Researcher: The target is a barstar (barnase inhibitor) domain-containing protein from Pectobacteriaceae, possibly just one domain of it.

Its sequence is: MSLHFFQADGFTGLVNRYKSHGYVTISAYFNQAKNIYDVFDEIKASLPLDPPLYSLCNFDAFSDSLFGGLDSLGEHKICVFLVDLKNALKNDDENYSVILDILSDNVSYLKTEGRQVFFFIS

The starting design is an 82-residue minibinder: SLEKRIKKAQKEVEEYLEKNVKSQLTDEQFEKVVGPAKKIVRRLIVLLGRKGKLPADFEDLKAYVFKKLLNALPDWIRAALN

Predicted starting complex, target first:
Amino acid sequence: MSLHFFQADGFTGLVNRYKSHGYVTISAYFNQAKNIYDVFDEIKASLPLDPPLYSLCNFDAFSDSLFGGLDSLGEHKICVFLVDLKNALKNDDENYSVILDILSDNVSYLKTEGRQVFFFIS
Amino acid sequence: SLEKRIKKAQKEVEEYLEKNVKSQLTDEQFEKVVGPAKKIVRRLIVLLGRKGKLPADFEDLKAYVFKKLLNALPDWIRAALN
């Protein structure tokens, strides 16, 4: 299972553990996000996206650009930490569920390309 | 076969882009749209197949692929122009 849920106060320990095992780590912080548009602002700022995103909130473009960004890193072992994402969208289950589906689809497809990607979500 | 259906869908997408997008771009910019588009088509179809949701009819598969492609295409064109 490549989507993992964690408590935000355990973040530093998890990052250090996976770095020590040779994982490239990427972190996005959603603690100031209050809605889906704030979430996309942080996604645009912190996640690998190729091409960049220009729209305010386009899930299909995000799905494609996240694949392109992760693929372009050229790394075999990647951990992406999405700190406070679940909390940021606690009142928006529909959009939260769409994001989780996008993450899962990317993990699944990249695995067939020989890439191991974990998403840690709090 | 799955590979045959993927290549047919990729050809349909490539022909669409040549007809409707190529004139707006340099050759180099066009390649920045076409290459990723073909990768996305393959990814979409493979994932549908794994989920047991691959349409039996090619026209239904094509409709699904084009819906997803056209929704994302404005961002792809904008990125290619920058």

Where does it sit?

Modeller: Its second helix lies against the target's helical Asp64, Phe67, Asp105, Tyr109 and Thr112. Its third runs past the target's Asp60 and Ala61 to a loop bearing Pro51 and Tyr54. All structures and outcomes here come from prediction, not measurement, and may not reflect real binding.

Researcher: The binder's Arg43, in helix two, forms a salt bridge with the target's Asp64, hydrogen-bonds to Ser63 and touches Phe67 and Tyr109. Does changing Arg43 to Leu help or harm?

Modeller: It harms predicted binding, and no reliable placement emerges. Leucine could touch the aromatic rings, but cannot replace the polar bonds.

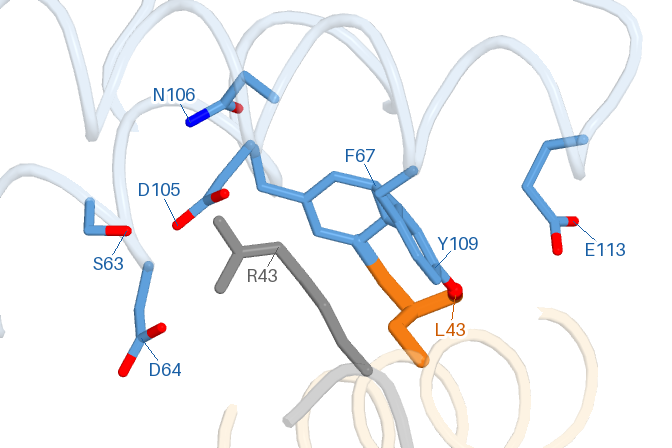
Arg43 to Leu near the target's Ser63, Asp64, Phe67 and Tyr109, with the old side chain gray, the new orange and target residues blue. Each close-up shows one of several predicted models, with close polar atoms joined by dashes; the text counts only contacts that most of the models share.

Researcher: On the same helix, Arg50 hydrogen-bonds to the target's Ser108 and Thr112. What happens with Arg50 to Ile?

Modeller: Predicted binding goes down, and the docking becomes uncertain. Isoleucine probably lacks the necessary reach and hydrogen-bond donors.

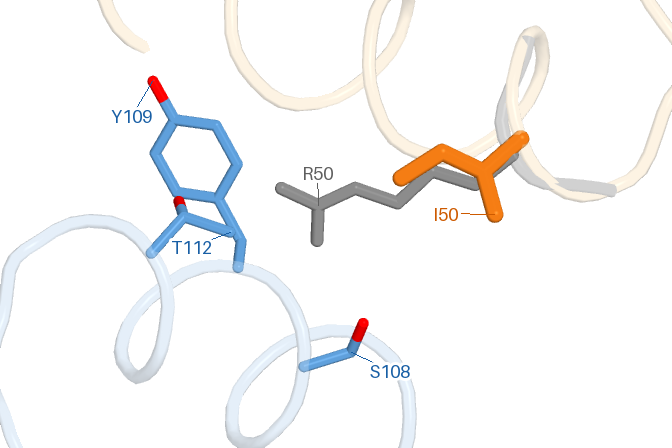
Arg50 to Ile, overlaid on the parent's pose, with the target's Ser108, Tyr109 and Thr112.

Researcher: Back at the arginine bridging to the target's Asp64, does Arg43 to Gln damage the interface?

Modeller: Yes, binding is expected to suffer, again without a dependable pose. With leucine, this suggests the position needs arginine's charge or length, and polarity alone is insufficient.

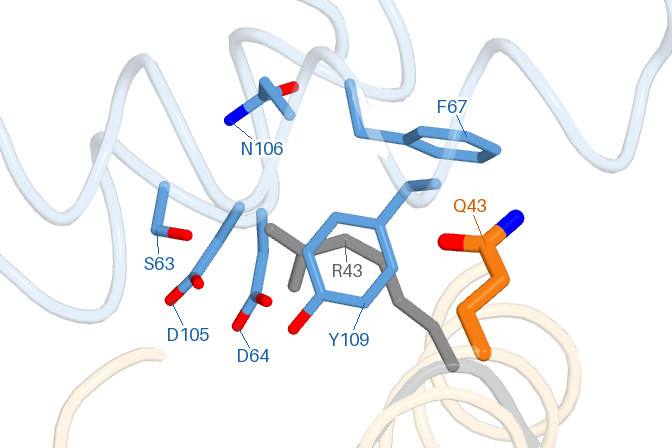
Arg43 to Gln beside the target's Ser63, Asp64, Phe67 and Tyr109.

Researcher: In helix three, Arg78 rests against the target's Tyr54. How would Arg78 to Glu fare?

Modeller: It is predicted to be on par with the parent sequence, which stays. Glutamate still touches Tyr54, the binder's Ala79 joins it, and its Asn82 trades a hydrogen bond there for simple contact. The sign of the charge seems unimportant.

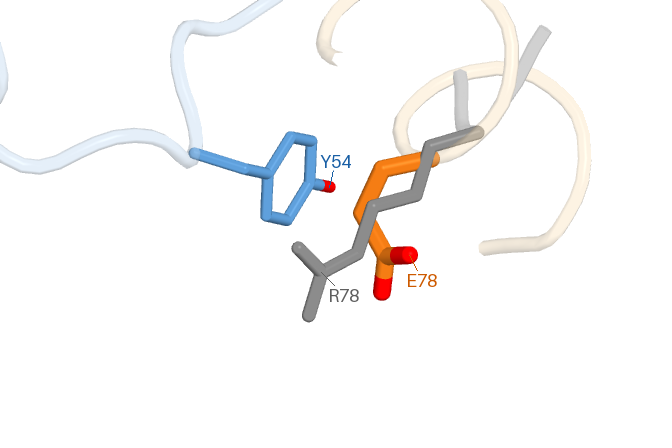
Arg78 to Glu beside the target's Tyr54.

Researcher: At that same Tyr54 contact, does the Arg78 to Ile variant hold on more tightly?

Modeller: In the prediction, yes, and it becomes the parent sequence. Isoleucine keeps the contact, and a compact hydrophobic group plausibly suits the ring. The binder's Asp75 gains a hydrogen bond to the target's Asn58, while its Asn82 loses the one to Tyr54.

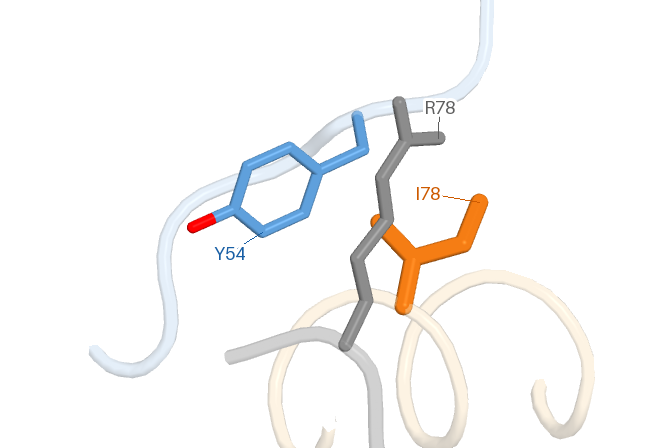
Arg78 to Ile beside the target's Tyr54.

Researcher: Ala72, in helix three, touches the target's Asp60 and Ala61. Briefly, what does Ala72 to Thr do?

Modeller: It erodes predicted binding and leaves the pose unsettled. There may be too little room for a branched side chain.

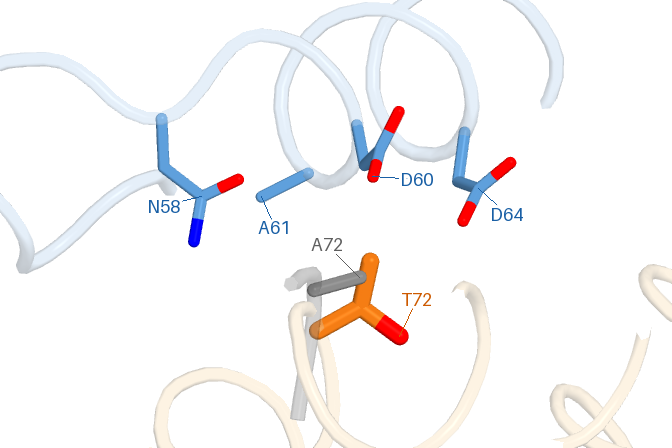
Ala72 to Thr near the target's Asn58, Asp60, Ala61 and Asp64.

Researcher: Leu47, in helix two, lies against the target's Asp105 and Tyr109. Tell me plainly whether Leu47 to Met helps or harms.

Modeller: It is predicted to harm, with no trustworthy arrangement found. Both are hydrophobic, so leucine's shape may be what matters.

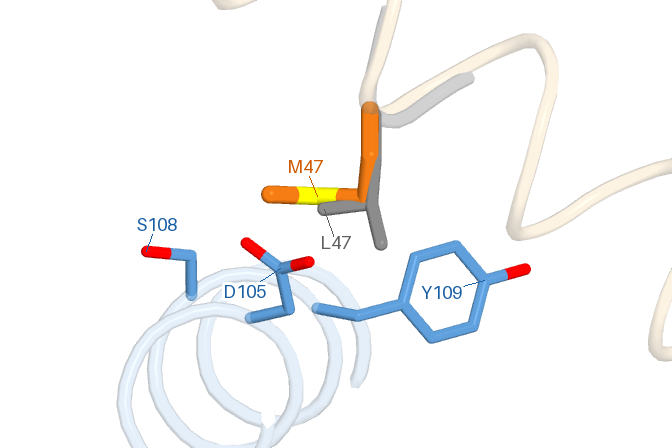
Leu47 to Met near the target's Asp105, Ser108 and Tyr109.

Researcher: Asp75, in helix three, hydrogen-bonds to the target's Ser55, Asn58 and Tyr54 backbone, and touches Ala61. What happens with Asp75 to Asn?

Modeller: Predicted binding goes up greatly, making this the parent sequence. Asparagine bonds to the backbone of the target's Pro52 and Tyr54 and contacts Leu53 and Ala61. Its amide can donate to backbone carbonyls, unlike aspartate, and shedding negative charge probably helps on this acidic surface.

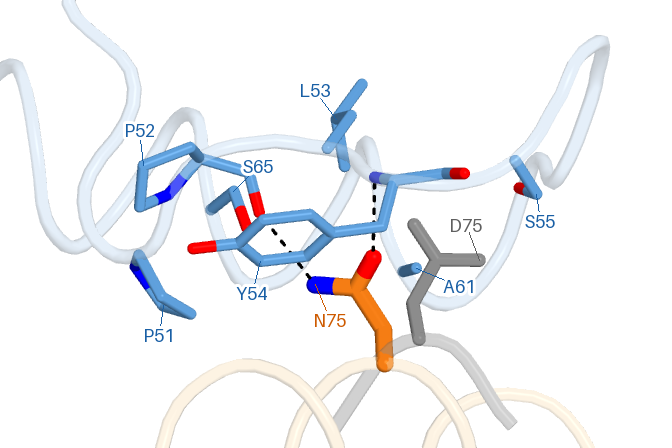
Asp75 to Asn among the target's Pro52, Leu53, Tyr54, Ser55 and Ala61.

Researcher: Lys68, in helix three, makes a salt bridge with the target's Asp60. Does Lys68 to Leu damage the interface?

Modeller: Yes, predicted binding suffers badly, and the binder finds no convincing position. Losing the charge pair is the likely cause.

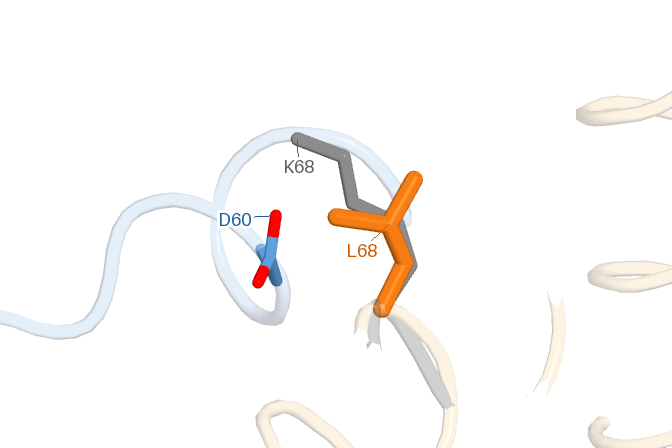
Lys68 to Leu beside the target's Asp60.

Researcher: The binder's Asn71, a turn along, also hydrogen-bonds to the target's Asp60, while its backbone bonds to Asn58. How would Asn71 to Asp fare?

Modeller: Far worse than the parent sequence, by prediction. The backbone bond survives, but the side-chain bond gives way to two neighbouring negative charges, which presumably repel.

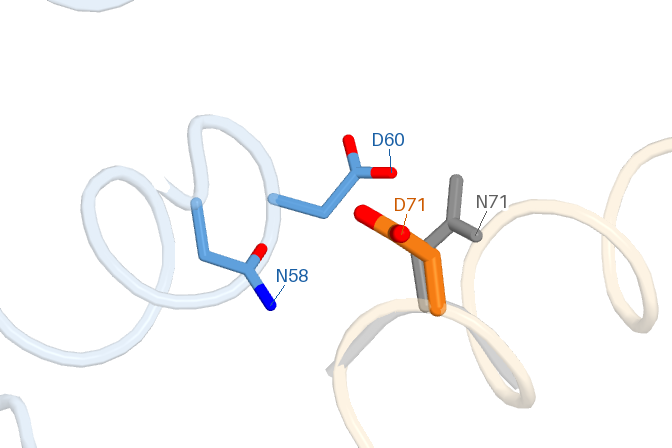
Asn71 to Asp near the target's Asn58 and Asp60.

Researcher: Ala79, late in helix three, touches the target's Pro51 and Tyr54. Does Ala79 to Tyr tighten the grip?

Modeller: No, the modelled grip loosens sharply. Tyrosine meets the target's Pro51 and Pro52, and contacts shift elsewhere, with the binder's Arg50 losing its bond to Ser108. The bulky ring may nudge the whole binder.

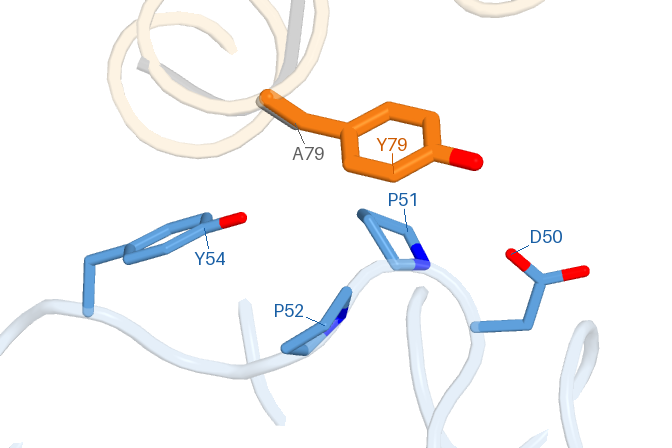
Ala79 to Tyr near the target's Pro51, Pro52 and Tyr54.

Researcher: Arg42, in helix two, only grazes the target's Tyr109. How does Arg42 to Phe change binding?

Modeller: It severely erodes predicted binding. Phenylalanine makes no lasting target contact, and the binder docks differently. So faint an original contact does not explain this.

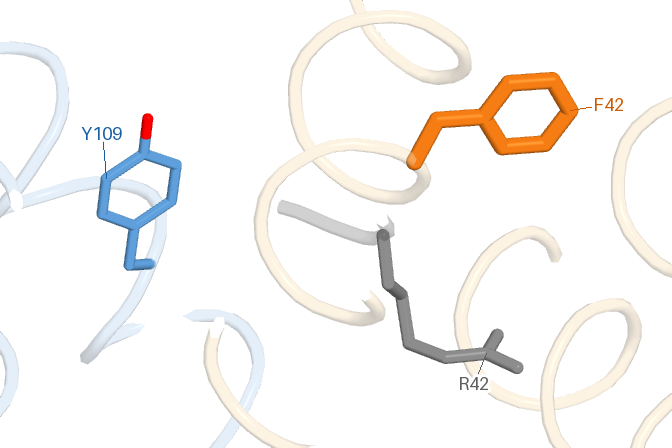
Arg42 to Phe with the target's Tyr109.

Researcher: Ala72 now touches just the target's Asp60. Does Ala72 to Phe help or harm?

Modeller: It greatly harms predicted binding. The ring meets the target's Asp60 and Asp64, poor partners for a hydrophobic group, while the binder's Arg50 loses contact with Thr112 and its Asn75 with Leu53. Crowding would fit the threonine result too.

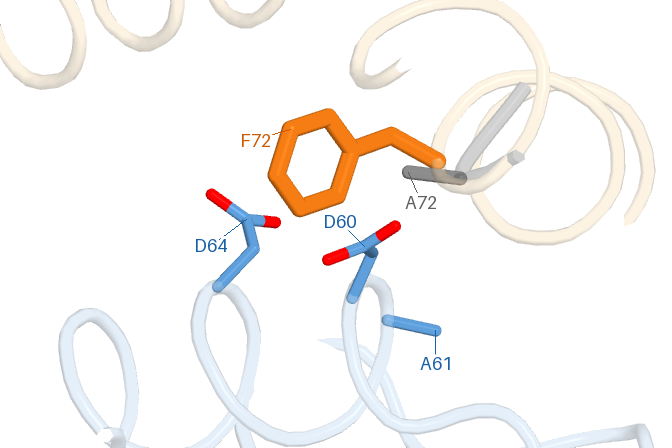
Ala72 to Phe near the target's Asp60, Ala61 and Asp64.

Researcher: Ile78 leans on the target's Tyr54. What happens with Ile78 to Trp?

Modeller: Predicted binding drops steeply, although tryptophan keeps that contact and adds the target's Pro52. The contacts do not show why; perhaps the rigid ring fits less easily than isoleucine or a flexible chain.

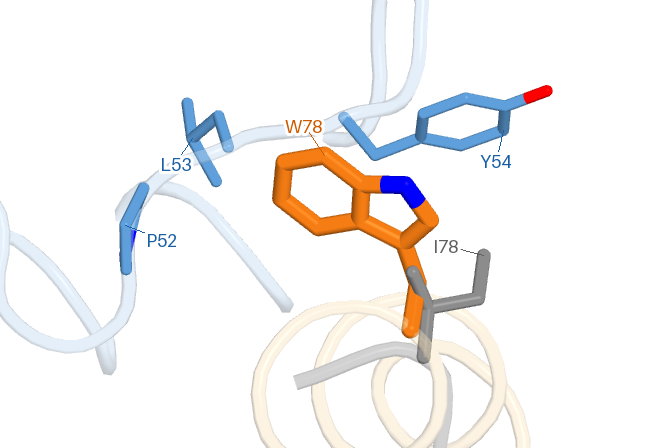
Ile78 to Trp near the target's Pro52, Leu53 and Tyr54.

Researcher: Returning to the alanine against the target's Asp60, does Ala72 to Tyr damage the interface?

Modeller: Yes, heavily in the prediction, and no clear docking remains. Every larger residue tried here fares worse, pointing to limited space.

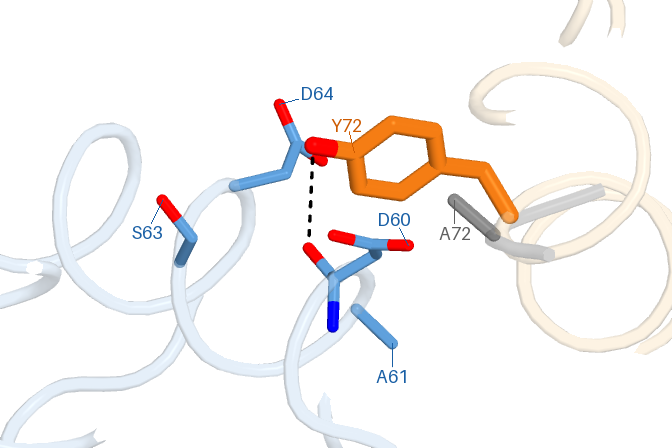
Ala72 to Tyr near the target's Asp60, Ala61, Ser63 and Asp64.

Researcher: Trp76, in helix three, touches and hydrogen-bonds to the target's Asp64. How would Trp76 to Arg fare?

Modeller: It is predicted to do better, and becomes the parent sequence. Arginine forms a salt bridge with Asp64 and contacts the target's Pro51, while the binder's Ile40 picks up Asp64 and its Asn75 picks up Tyr54. A positive partner probably suits the carboxylate better than a neutral ring.

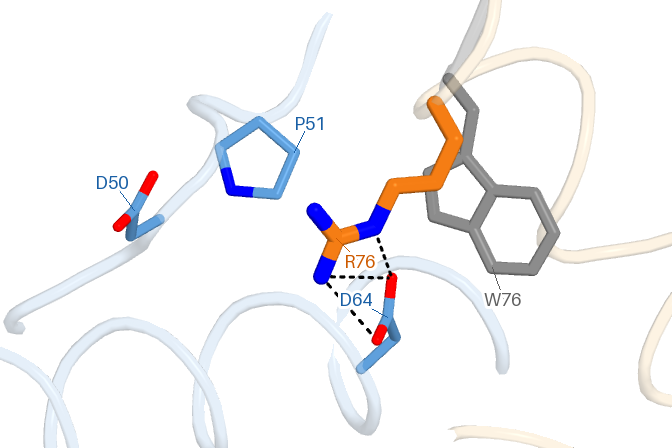
Trp76 to Arg near the target's Asp50, Pro51 and Asp64.

Researcher: Asn75 bonds to the backbone of the target's Pro52 and Tyr54 and touches Leu53 and Ala61. With Arg76 present, does Asn75 to Asp hold more tightly?

Modeller: No, the predicted hold is much weaker. Aspartate bonds to the target's Tyr54 and Ser55 but loses Pro52 and Leu53. New hydrogen bonds from the binder's Arg76 to Ala61 and Ser65 do not compensate, supporting a preference for the neutral amide.

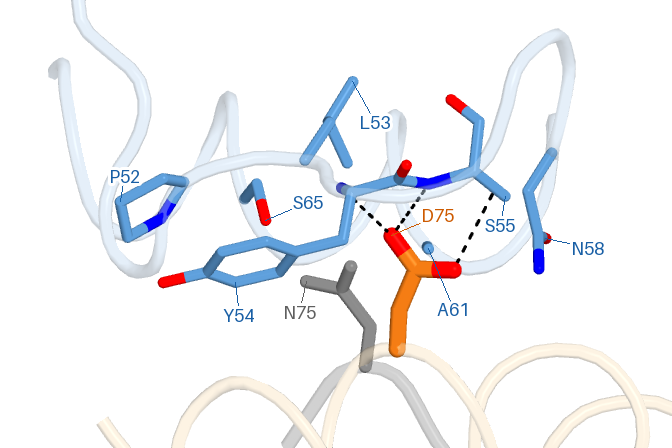
Asn75 to Asp among the target's Pro52, Leu53, Tyr54, Ser55 and Ala61.

Researcher: Lys68 still pairs with the target's Asp60. What does Lys68 to Tyr do?

Modeller: It erodes predicted binding. Tyrosine hydrogen-bonds to the target's Ser63 and Asp60 backbone, but the binder's Asn75 loses some contact with Tyr54. As with leucine, the missing salt bridge probably matters.

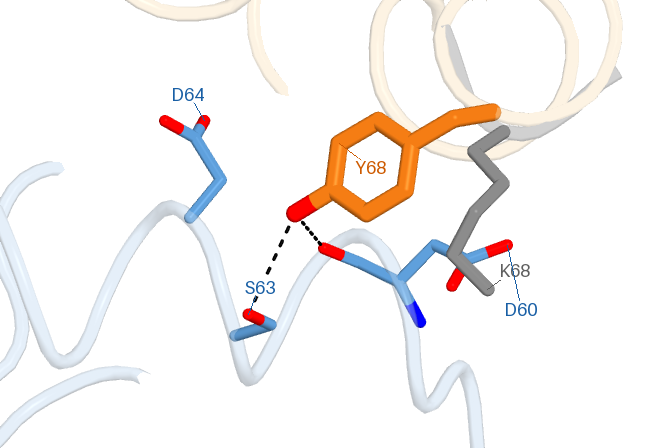
Lys68 to Tyr near the target's Asp60, Ser63 and Asp64.

Researcher: Which design is best overall?

Modeller: The one carrying Arg78 to Ile, Asp75 to Asn and Trp76 to Arg. It is predicted to bind far better than the start, with a confidently modelled interface.

Its sequence is: SLEKRIKKAQKEVEEYLEKNVKSQLTDEQFEKVVGPAKKIVRRLIVLLGRKGKLPADFEDLKAYVFKKLLNALPNRIIAALN

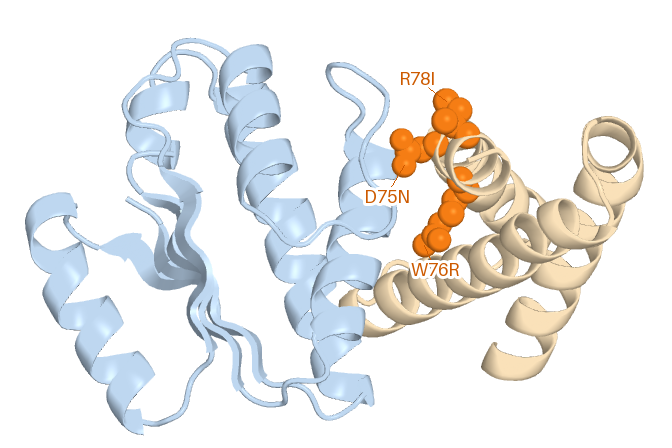
The final complex, target pale blue and binder pale orange, with side chains differing from the start as orange spheres.

Researcher: What does this target want from a binder?

Modeller: The predictions favor positive partners for its aspartates: the binder's Arg43 and Arg76 for Asp64, and Lys68 for Asp60. The binder's Lys51 similarly pairs with Asp105, though no variant tests it.

They also favor well-placed hydrogen-bond donors on the binder: Arg50 at the target's Ser108, Asn71 at Asp60 and, especially, Asn75 at the backbone of Pro52 and Tyr54. Hydrophobic contacts do best at modest size, with the binder's Leu47 against the target's Tyr109, Ile78 against Tyr54, and alanines at 72 and 79.

On the binder, they argue against aspartate at 71 or 75, neutral replacements at 43, 50 or 68, anything larger at 72, and aromatic rings at 42, 78 or 79, even when a ring adds contacts.